# Side-chain swaps in a minibinder for Rrp4

The target is exosome complex component Rrp4 from Methanosphaera stadtmanae.

Target sequence: MIFVENKEIVLPGSLLTDNNYKLGRGTYKENGKIYSSITGLVYFESEQIKVIPLKDTYSPNYGDLVIGRVTGSSYSSWSIDINSTYHGFLPTTELYDKNEPNINNIINIKDMLLLRVANVDEINRVKLTLRSRGLGKFNQGTIIKVKQPTIHFLSEENAFLTTMIQEYTYTDVIIGKNGLIWINGLKENIERIIEIIELIEKEEPLKHNLIKHIQSMILNPK

Starting binder sequence: MTKEELLKFLKKNLKELKEWAKNRDKDQTERIKEFGGEVREELKKNQKERREFYKLMIKRLKEHIERVKNTDDPEEIEELREVWEILDKLRN

Computed backbone of the complex, before any changes:
């Protein structure tokens, strides 16, 4: 039996279902029943149940793709702002093999990087990593900040719509789990997709016709 | 518009859609080369998703052509023409 509706707001300890779902973010199982561990919007996706937090603060998780800003450096690591109350750091050993000397100047304060969460320790320090060889630095484009439900809408719930918007506006988009979105394209096209994303964020949880509204904007620009 | 005219129009648009998709993919491949590291890898993932989008568009147009072939009802033919015009606007 399912005890809550999809996208319903739930609280810690809310009973969600006694059906057999894979546990996603914000859920736990006790005595064959699945509960919410946080305040958020519940989502039932084919075989998985999860809860997306309502609050603006990003809570880092292992494997998350994040967009971070360099805020400090030391001999052993860079301090990275990942749009969280948690402290992010990137060990200097993550950048290159030992055969590339003198690359310490390729990361500067205020640089914007694409990173992965490698570990979150018990005192909320976030170790960041680079999965691929080479630095994932953003040196062009625009970065915007959005709320967590908007991230879920664009990246997990409506990936097709996000692709359609990118094709229509002729832009490239990278979505960080930490609420930051990188957009690259011609300036006017970046402005168009920002308007669409802002509309999604303003209306997303409460509008039944949001997809139709977005499609109308795409068909009849300005 | 006659059934024959609609089928000719749709088949022309299918050819053009395939060419457009190929050219967009080629252009994206070149843009991706300007980036390195995690950014390049994420853009490659986005390119894969765009390829699935192109495949869906092509599949939908092929299905639409088959529906037009399988009817002689003038009202149904006009309905199918209107649906395609909406989809064509999304591509352009």
């Amino acid at each position: 039996m399912i005890f809550v509706e999809n996208k319903e707001i739930v609280l810690p300890g809310s009973l969600l279902t006694d059906n057999n779902y894979k546990l996603g973010r914000g859920t736990y199982k006790e005595n064959g029943k699945i509960y919410s561990s946080i305040t958020g919007l519940v989502y039932f996706e084919s075989e998985q149940i999860k809860v997306i937090p309502l609050k603006d603060t990003y809570s880092p998780n292992y494997g998350d793709l994040v967009i971070g800003r360099v805020t400090g450096s030391s001999y052993s690591s860079w301090s990275i702002d990942i749009n969280s109350t948690y402290h992010g750091f990137l060990p200097t050993t993550e950048l290159y093999d030992k055969n590339e000397p003198n690359i310490n100047n390729i990361i500067n304060i205020k640089d914007m990087l694409l990173l992965r969460v490698a570990n979150v320790d018990e005192i909320n320090r976030v170790k960041l990593t680079l999965r691929s060889r080479g630095l994932g630095k953003f040196n062009q484009g625009t970065i915007i900040k959005v709320k967590q439900p908007t991230i879920h809408f664009l990246s997990e719930e409506n990936a097709f719509l996000t692709t359609m918007i990118q094709e229509y506006t002729y832009t490239d988009v990278i979505i960080g789990k930490n609420g930051l979105i990188w957009i690259n394209g011609l300036k006017e096209n970046i402005e168009r997709i920002i308007e669409i994303i802002e509309l999604i964020e303003k209306e997303e949880p409460l509008k039944h016709n949001l997809i139709k509204h977005i499609q109308s904007m795409i068909l009849n620009p300005k | 518009m006659t059934k024959e005219e609609l089928l000719k129009f749709l088949k022309k648009n299918l050819k053009e859609l395939k060419e457009w998709a190929k050219n967009r993919d080629k252009d994206q491949t070149e843009r991706i080369k300007e980036f390195g590291g995690e950014v390049r890898e994420e853009l490659k993932k986005n390119q894969k998703e765009r390829r699935e989008f192109y495949k869906l568009m092509i599949k939908r147009l092929k299905e639409h052509i088959e529906r037009v072939k399988n009817t002689d009802d003038p009202e149904e033919i006009e309905e199918l023409r209107e649906v395609w015009e909406i989809l064509d606007k999304l591509r352009n």

Every structure and binding effect described here is computed rather than measured.

1. What does V39S do in the binder's second helix? Predicted affinity falls sharply, and the start remains the running best. Valine rests against target L114, G136 and F138, whereas the serine design has no reliable bound structure. A small polar side chain probably suits this greasy patch poorly.

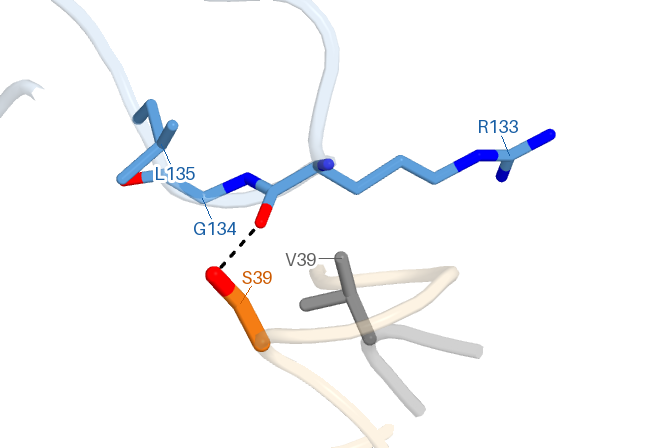
V39S near target R133, G134 and L135, with the old side chain gray, the new one orange and target residues blue. Throughout, dashed lines are the polar contacts of just the one model drawn; the text follows the consensus of the predictions, so the two can differ.

2. How does D27M, in the first helix, fare? Predicted affinity holds about level, and the swap is left behind. Aspartate's hydrogen bond to target Y170 goes, and methionine finds no lasting partner. New hydrogen bonds from binder Q28 to target E167 and binder R50 to target Q166 may compensate.

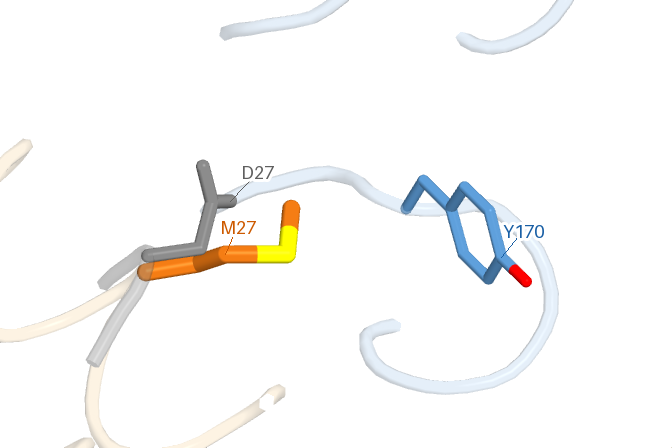
D27M beside target Y170.

3. What follows from F53I in the second helix? Predicted affinity falls, so phenylalanine stays. Its ring lies against target F160, T163, M164 and E167, and with isoleucine the binder cannot be placed with confidence. Both residues are hydrophobic, which suggests that this helical surface needs the ring's reach or flat shape.

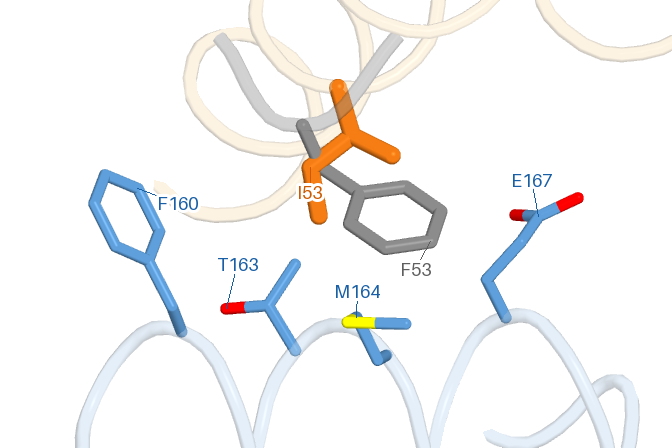
F53I with target F160, T163, M164 and E167.

4. Does E38H, early in the second helix, make a difference? Hardly any to predicted affinity, and it is not kept. Glutamate touches target L114, L130 and R131, forming a salt bridge with the last. Histidine loses the bridge but reaches target L115 and R116 and hydrogen-bonds to the backbone of T129 and L130, apparently an even trade.

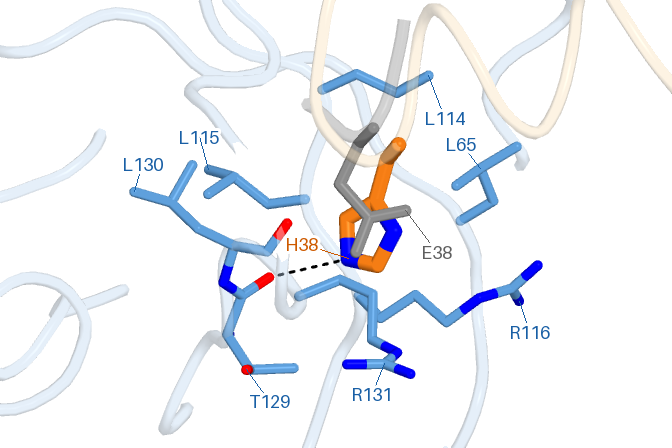
E38H among target L114, L115, R116, T129, L130 and R131.

5. What about G37Y, in the loop between the first two helices? Predicted affinity probably falls, so glycine remains. Glycine only skims the target loop from S132 to G136. Tyrosine leans on target S132, but binder E38 loses its packing against target L114 and R131, so the ring may unsettle its neighbour.

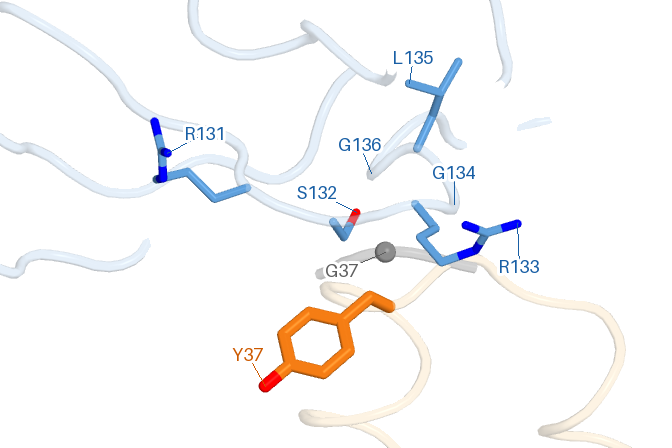
G37Y beside target residues R131 through G136.

6. Where does L56F, in the second helix, take the design? Predicted affinity rises, making this the running best. Leucine and phenylalanine both sit against target F160, so no new partner explains the gain. The larger aromatic side chain may simply fit the target's ring more closely.

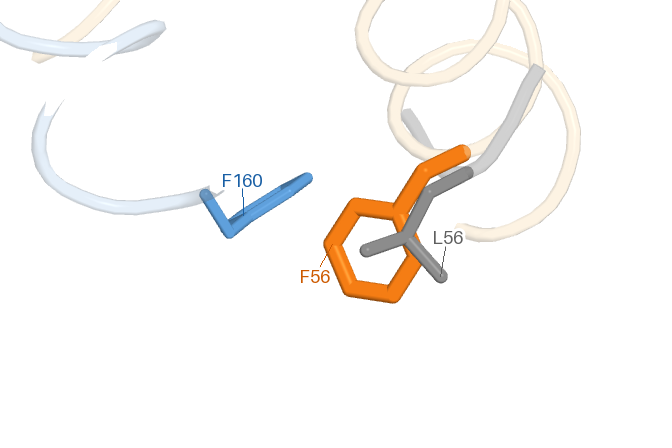
L56F with target F160.

7. How does the binder respond to the loop swap G36F? With a steep fall in predicted affinity, so the swap is dropped. Glycine just brushes target L135 and G136, and the phenylalanine design yields no trustworthy complex. The loop may lack room for a ring, or need a backbone shape that glycine adopts most easily.

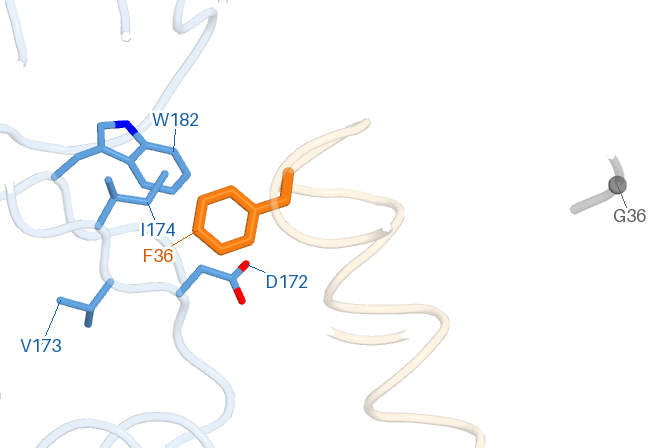
G36F with target D172, V173, I174 and W182.

8. And F35L, next door in the same loop? Predicted affinity falls far below that of the running best. Phenylalanine presses against target Q140 and W182, while leucine leaves the binding arrangement uncertain. A broad aromatic face probably gives the tryptophan something a branched side chain cannot.

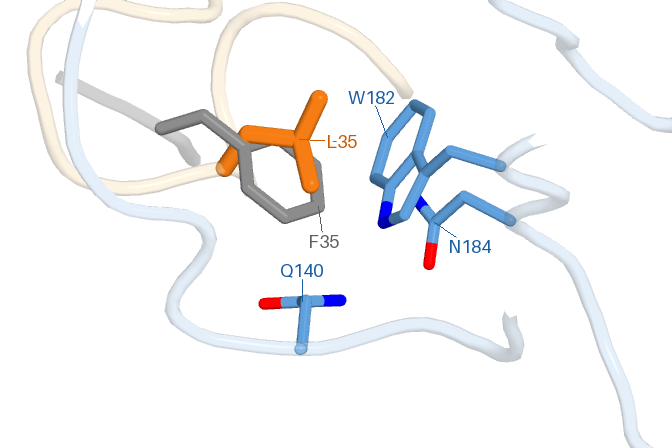
F35L near target Q140, W182 and N184.

9. What comes of T29S in the first helix? Predicted affinity is essentially unchanged, and threonine stays. Neither residue keeps in touch with the target, which may be why the methyl group matters little. Contacts shift elsewhere: binder E42 loses a salt bridge to target R116, and binder K89 gains a hydrogen bond to the backbone of target L219.

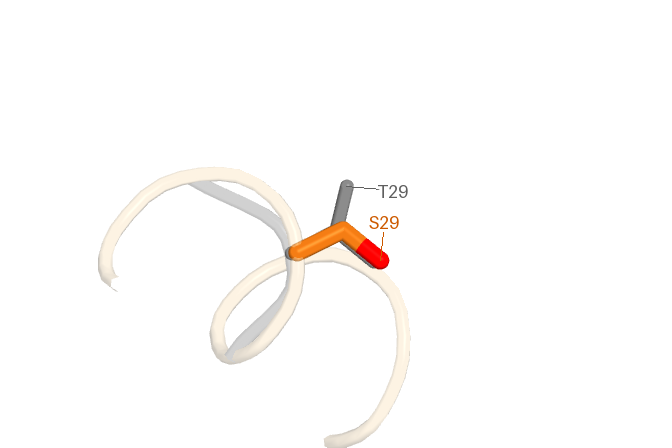
T29S, with no target residue near enough to draw.

10. Does R24M, also in the first helix, change matters? Yes, predicted affinity falls heavily, and arginine is retained. It lies on target Y170 and holds target E167 through both a salt bridge and a hydrogen bond to its backbone. The methionine design has no dependable placement, plausibly because its side chain offers length without charge or hydrogen-bond donors.

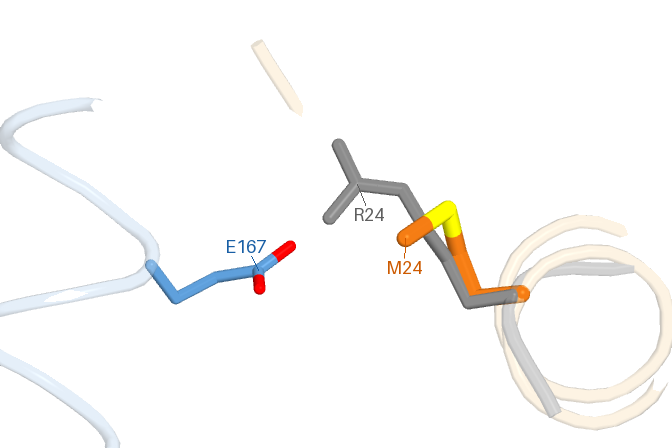
R24M beside target E167.

11. What happens with N46F in the second helix? A large fall in predicted affinity rules it out. Asparagine hydrogen-bonds to the backbone of target V173, in a strand, and no convincing complex emerges with phenylalanine. The ring cannot supply that bond and may crowd the strand as well.

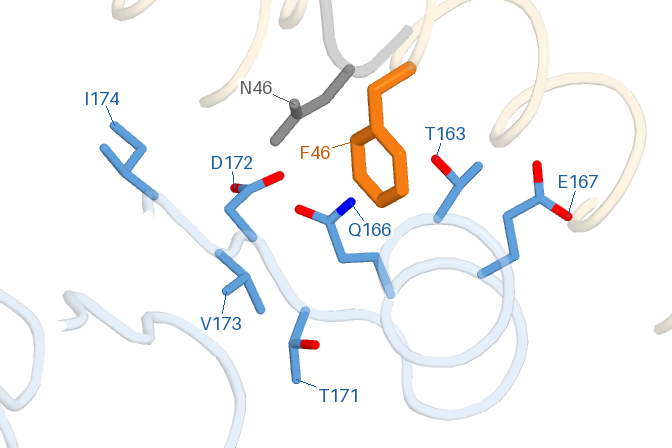
N46F with target T163, Q166, E167 and T171 through I174.

12. How does the loop swap G37W compare with the running best? Its predicted affinity falls, and glycine stays. Tryptophan settles against target R131, S132 and L135, where glycine makes little contact. Binder E38 gains other partners but loses its packing on target L65, L114 and R116. As with tyrosine, bulk here seems to disturb the neighbouring fit.

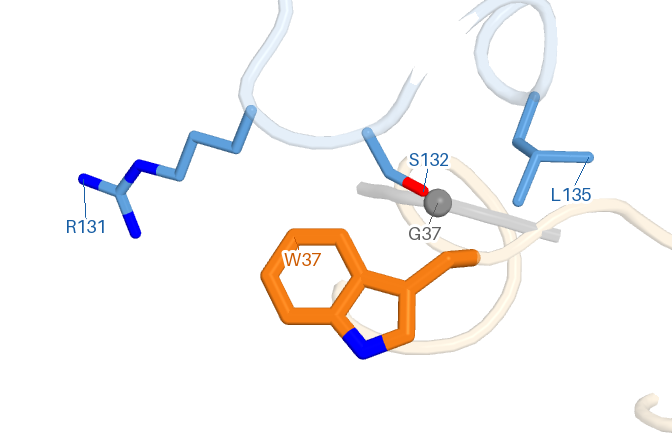
G37W near target R131, S132 and L135.

13. What is the effect of E38G in the second helix? Predicted affinity rises, and the swap joins L56F in the running best. Glutamate's packing on target L65, L114, R116 and R131 and its salt bridge to R116 give way to glancing contact. Elsewhere, binder W20 meets target Y170, and binder R24 hydrogen-bonds to the backbone of target T171. Since histidine makes little difference here, shedding bulk may matter more than shedding charge, perhaps by letting the binder reseat itself.

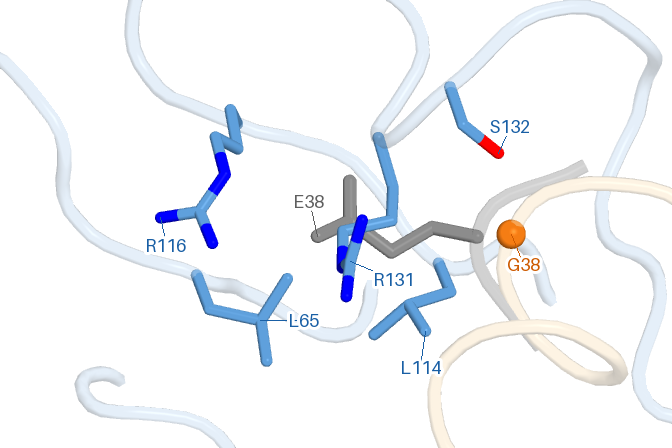
E38G with target L65, L114, R116, R131 and S132.

14. What does R50G do, farther along that helix? It brings a rise in predicted affinity, and the running best becomes E38G/R50G/L56F. Arginine forms salt bridges with target E167 and D172, while glycine merely grazes target T163 and E167. The first helix engages further, however: binder L17 meets target Y168, binder W20 hydrogen-bonds to the backbone of target E167, and the backbone of binder N23 bonds to target Y170. Removing the long side chain may let that helix approach more closely.

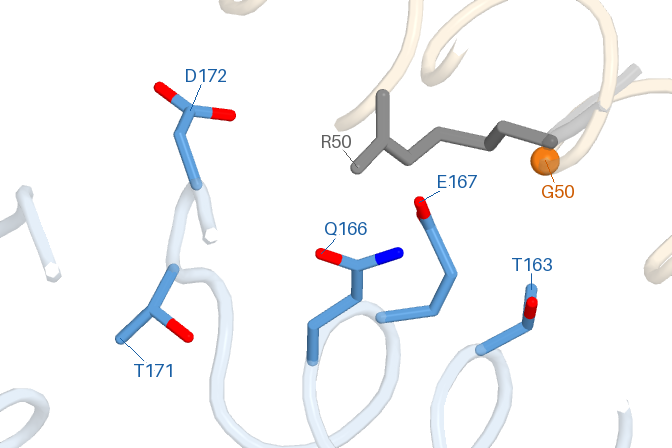
R50G among target T163, Q166, E167, T171 and D172.

15. How does L17K, in the first helix, turn out? Predicted affinity falls, so leucine is kept. Leucine nestles against target Y168, which lysine scarcely contacts, and binder W20 loses its hold on target Y168 and the E167 backbone. Despite new polar contacts elsewhere, a charged side chain seems a poorer partner for this aromatic ring.

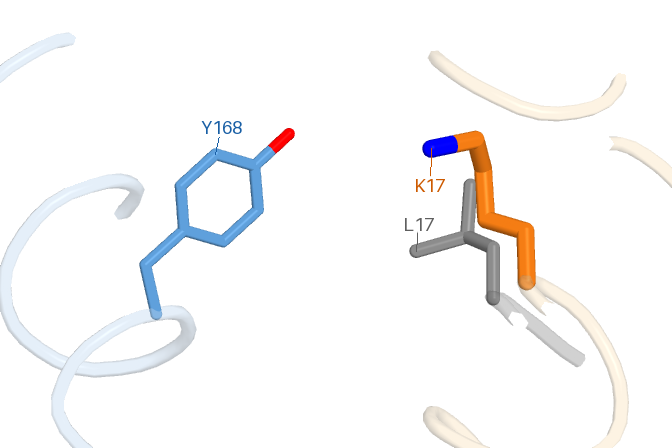
L17K beside target Y168.

16. What does V39M bring to the second helix? Predicted affinity stays about the same, and valine remains. Methionine keeps the contacts with target L114, G136 and F138 and extends to K137, I174 and W182. Set beside the serine result, this suggests that nonpolar character matters here and extra reach adds little.

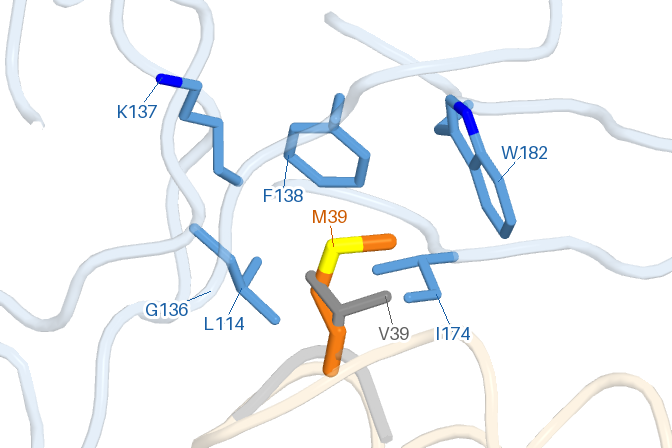
V39M with target L114, G136, K137, F138, I174 and W182.

The best design overall is E38G/R50G/L56F, with a confidently modelled interface and predicted affinity far above that of the start.

Its sequence: MTKEELLKFLKKNLKELKEWAKNRDKDQTERIKEFGGGVREELKKNQKEGREFYKFMIKRLKEHIERVKNTDDPEEIEELREVWEILDKLRN

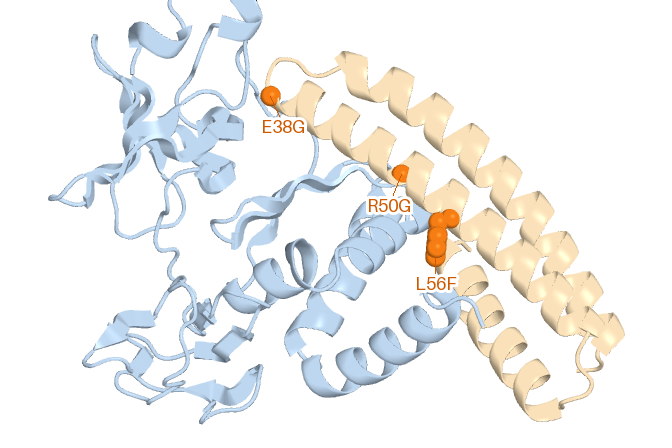
The whole final complex, with the target pale blue, the binder pale orange and the changes E38G/R50G/L56F as orange spheres.

So what does Rrp4 want from a binder? Along the target's helices, the predictions favor hydrophobic cover: aromatic rings at binder positions 53 and 56 against target F160, and leucine at 17 against target Y168. In the final model, binder W20 and third-helix residues L87 and L90 also gather around that tyrosine. Toward the target's strands and loops, the predictions favor phenylalanine at binder 35 against target W182, and nonpolar valine or methionine at 39 against target L114 and F138.

Among polar residues, they favor arginine at binder 24, facing acidic target E167 and D172, and asparagine at 46, bonding to the backbone of target V173. Glycine is preferred at binder 36, 37, 38 and 50, even where it costs a salt bridge.

The choices to avoid, on these predictions, are rings at binder 36, 37 or 46, aliphatic replacements for the rings at 35 and 53, serine at 39, lysine at 17 and methionine at 24. Extra contacts from a single side chain do not reliably raise predicted affinity, and leaving room for the rest of the binder appears to count as well.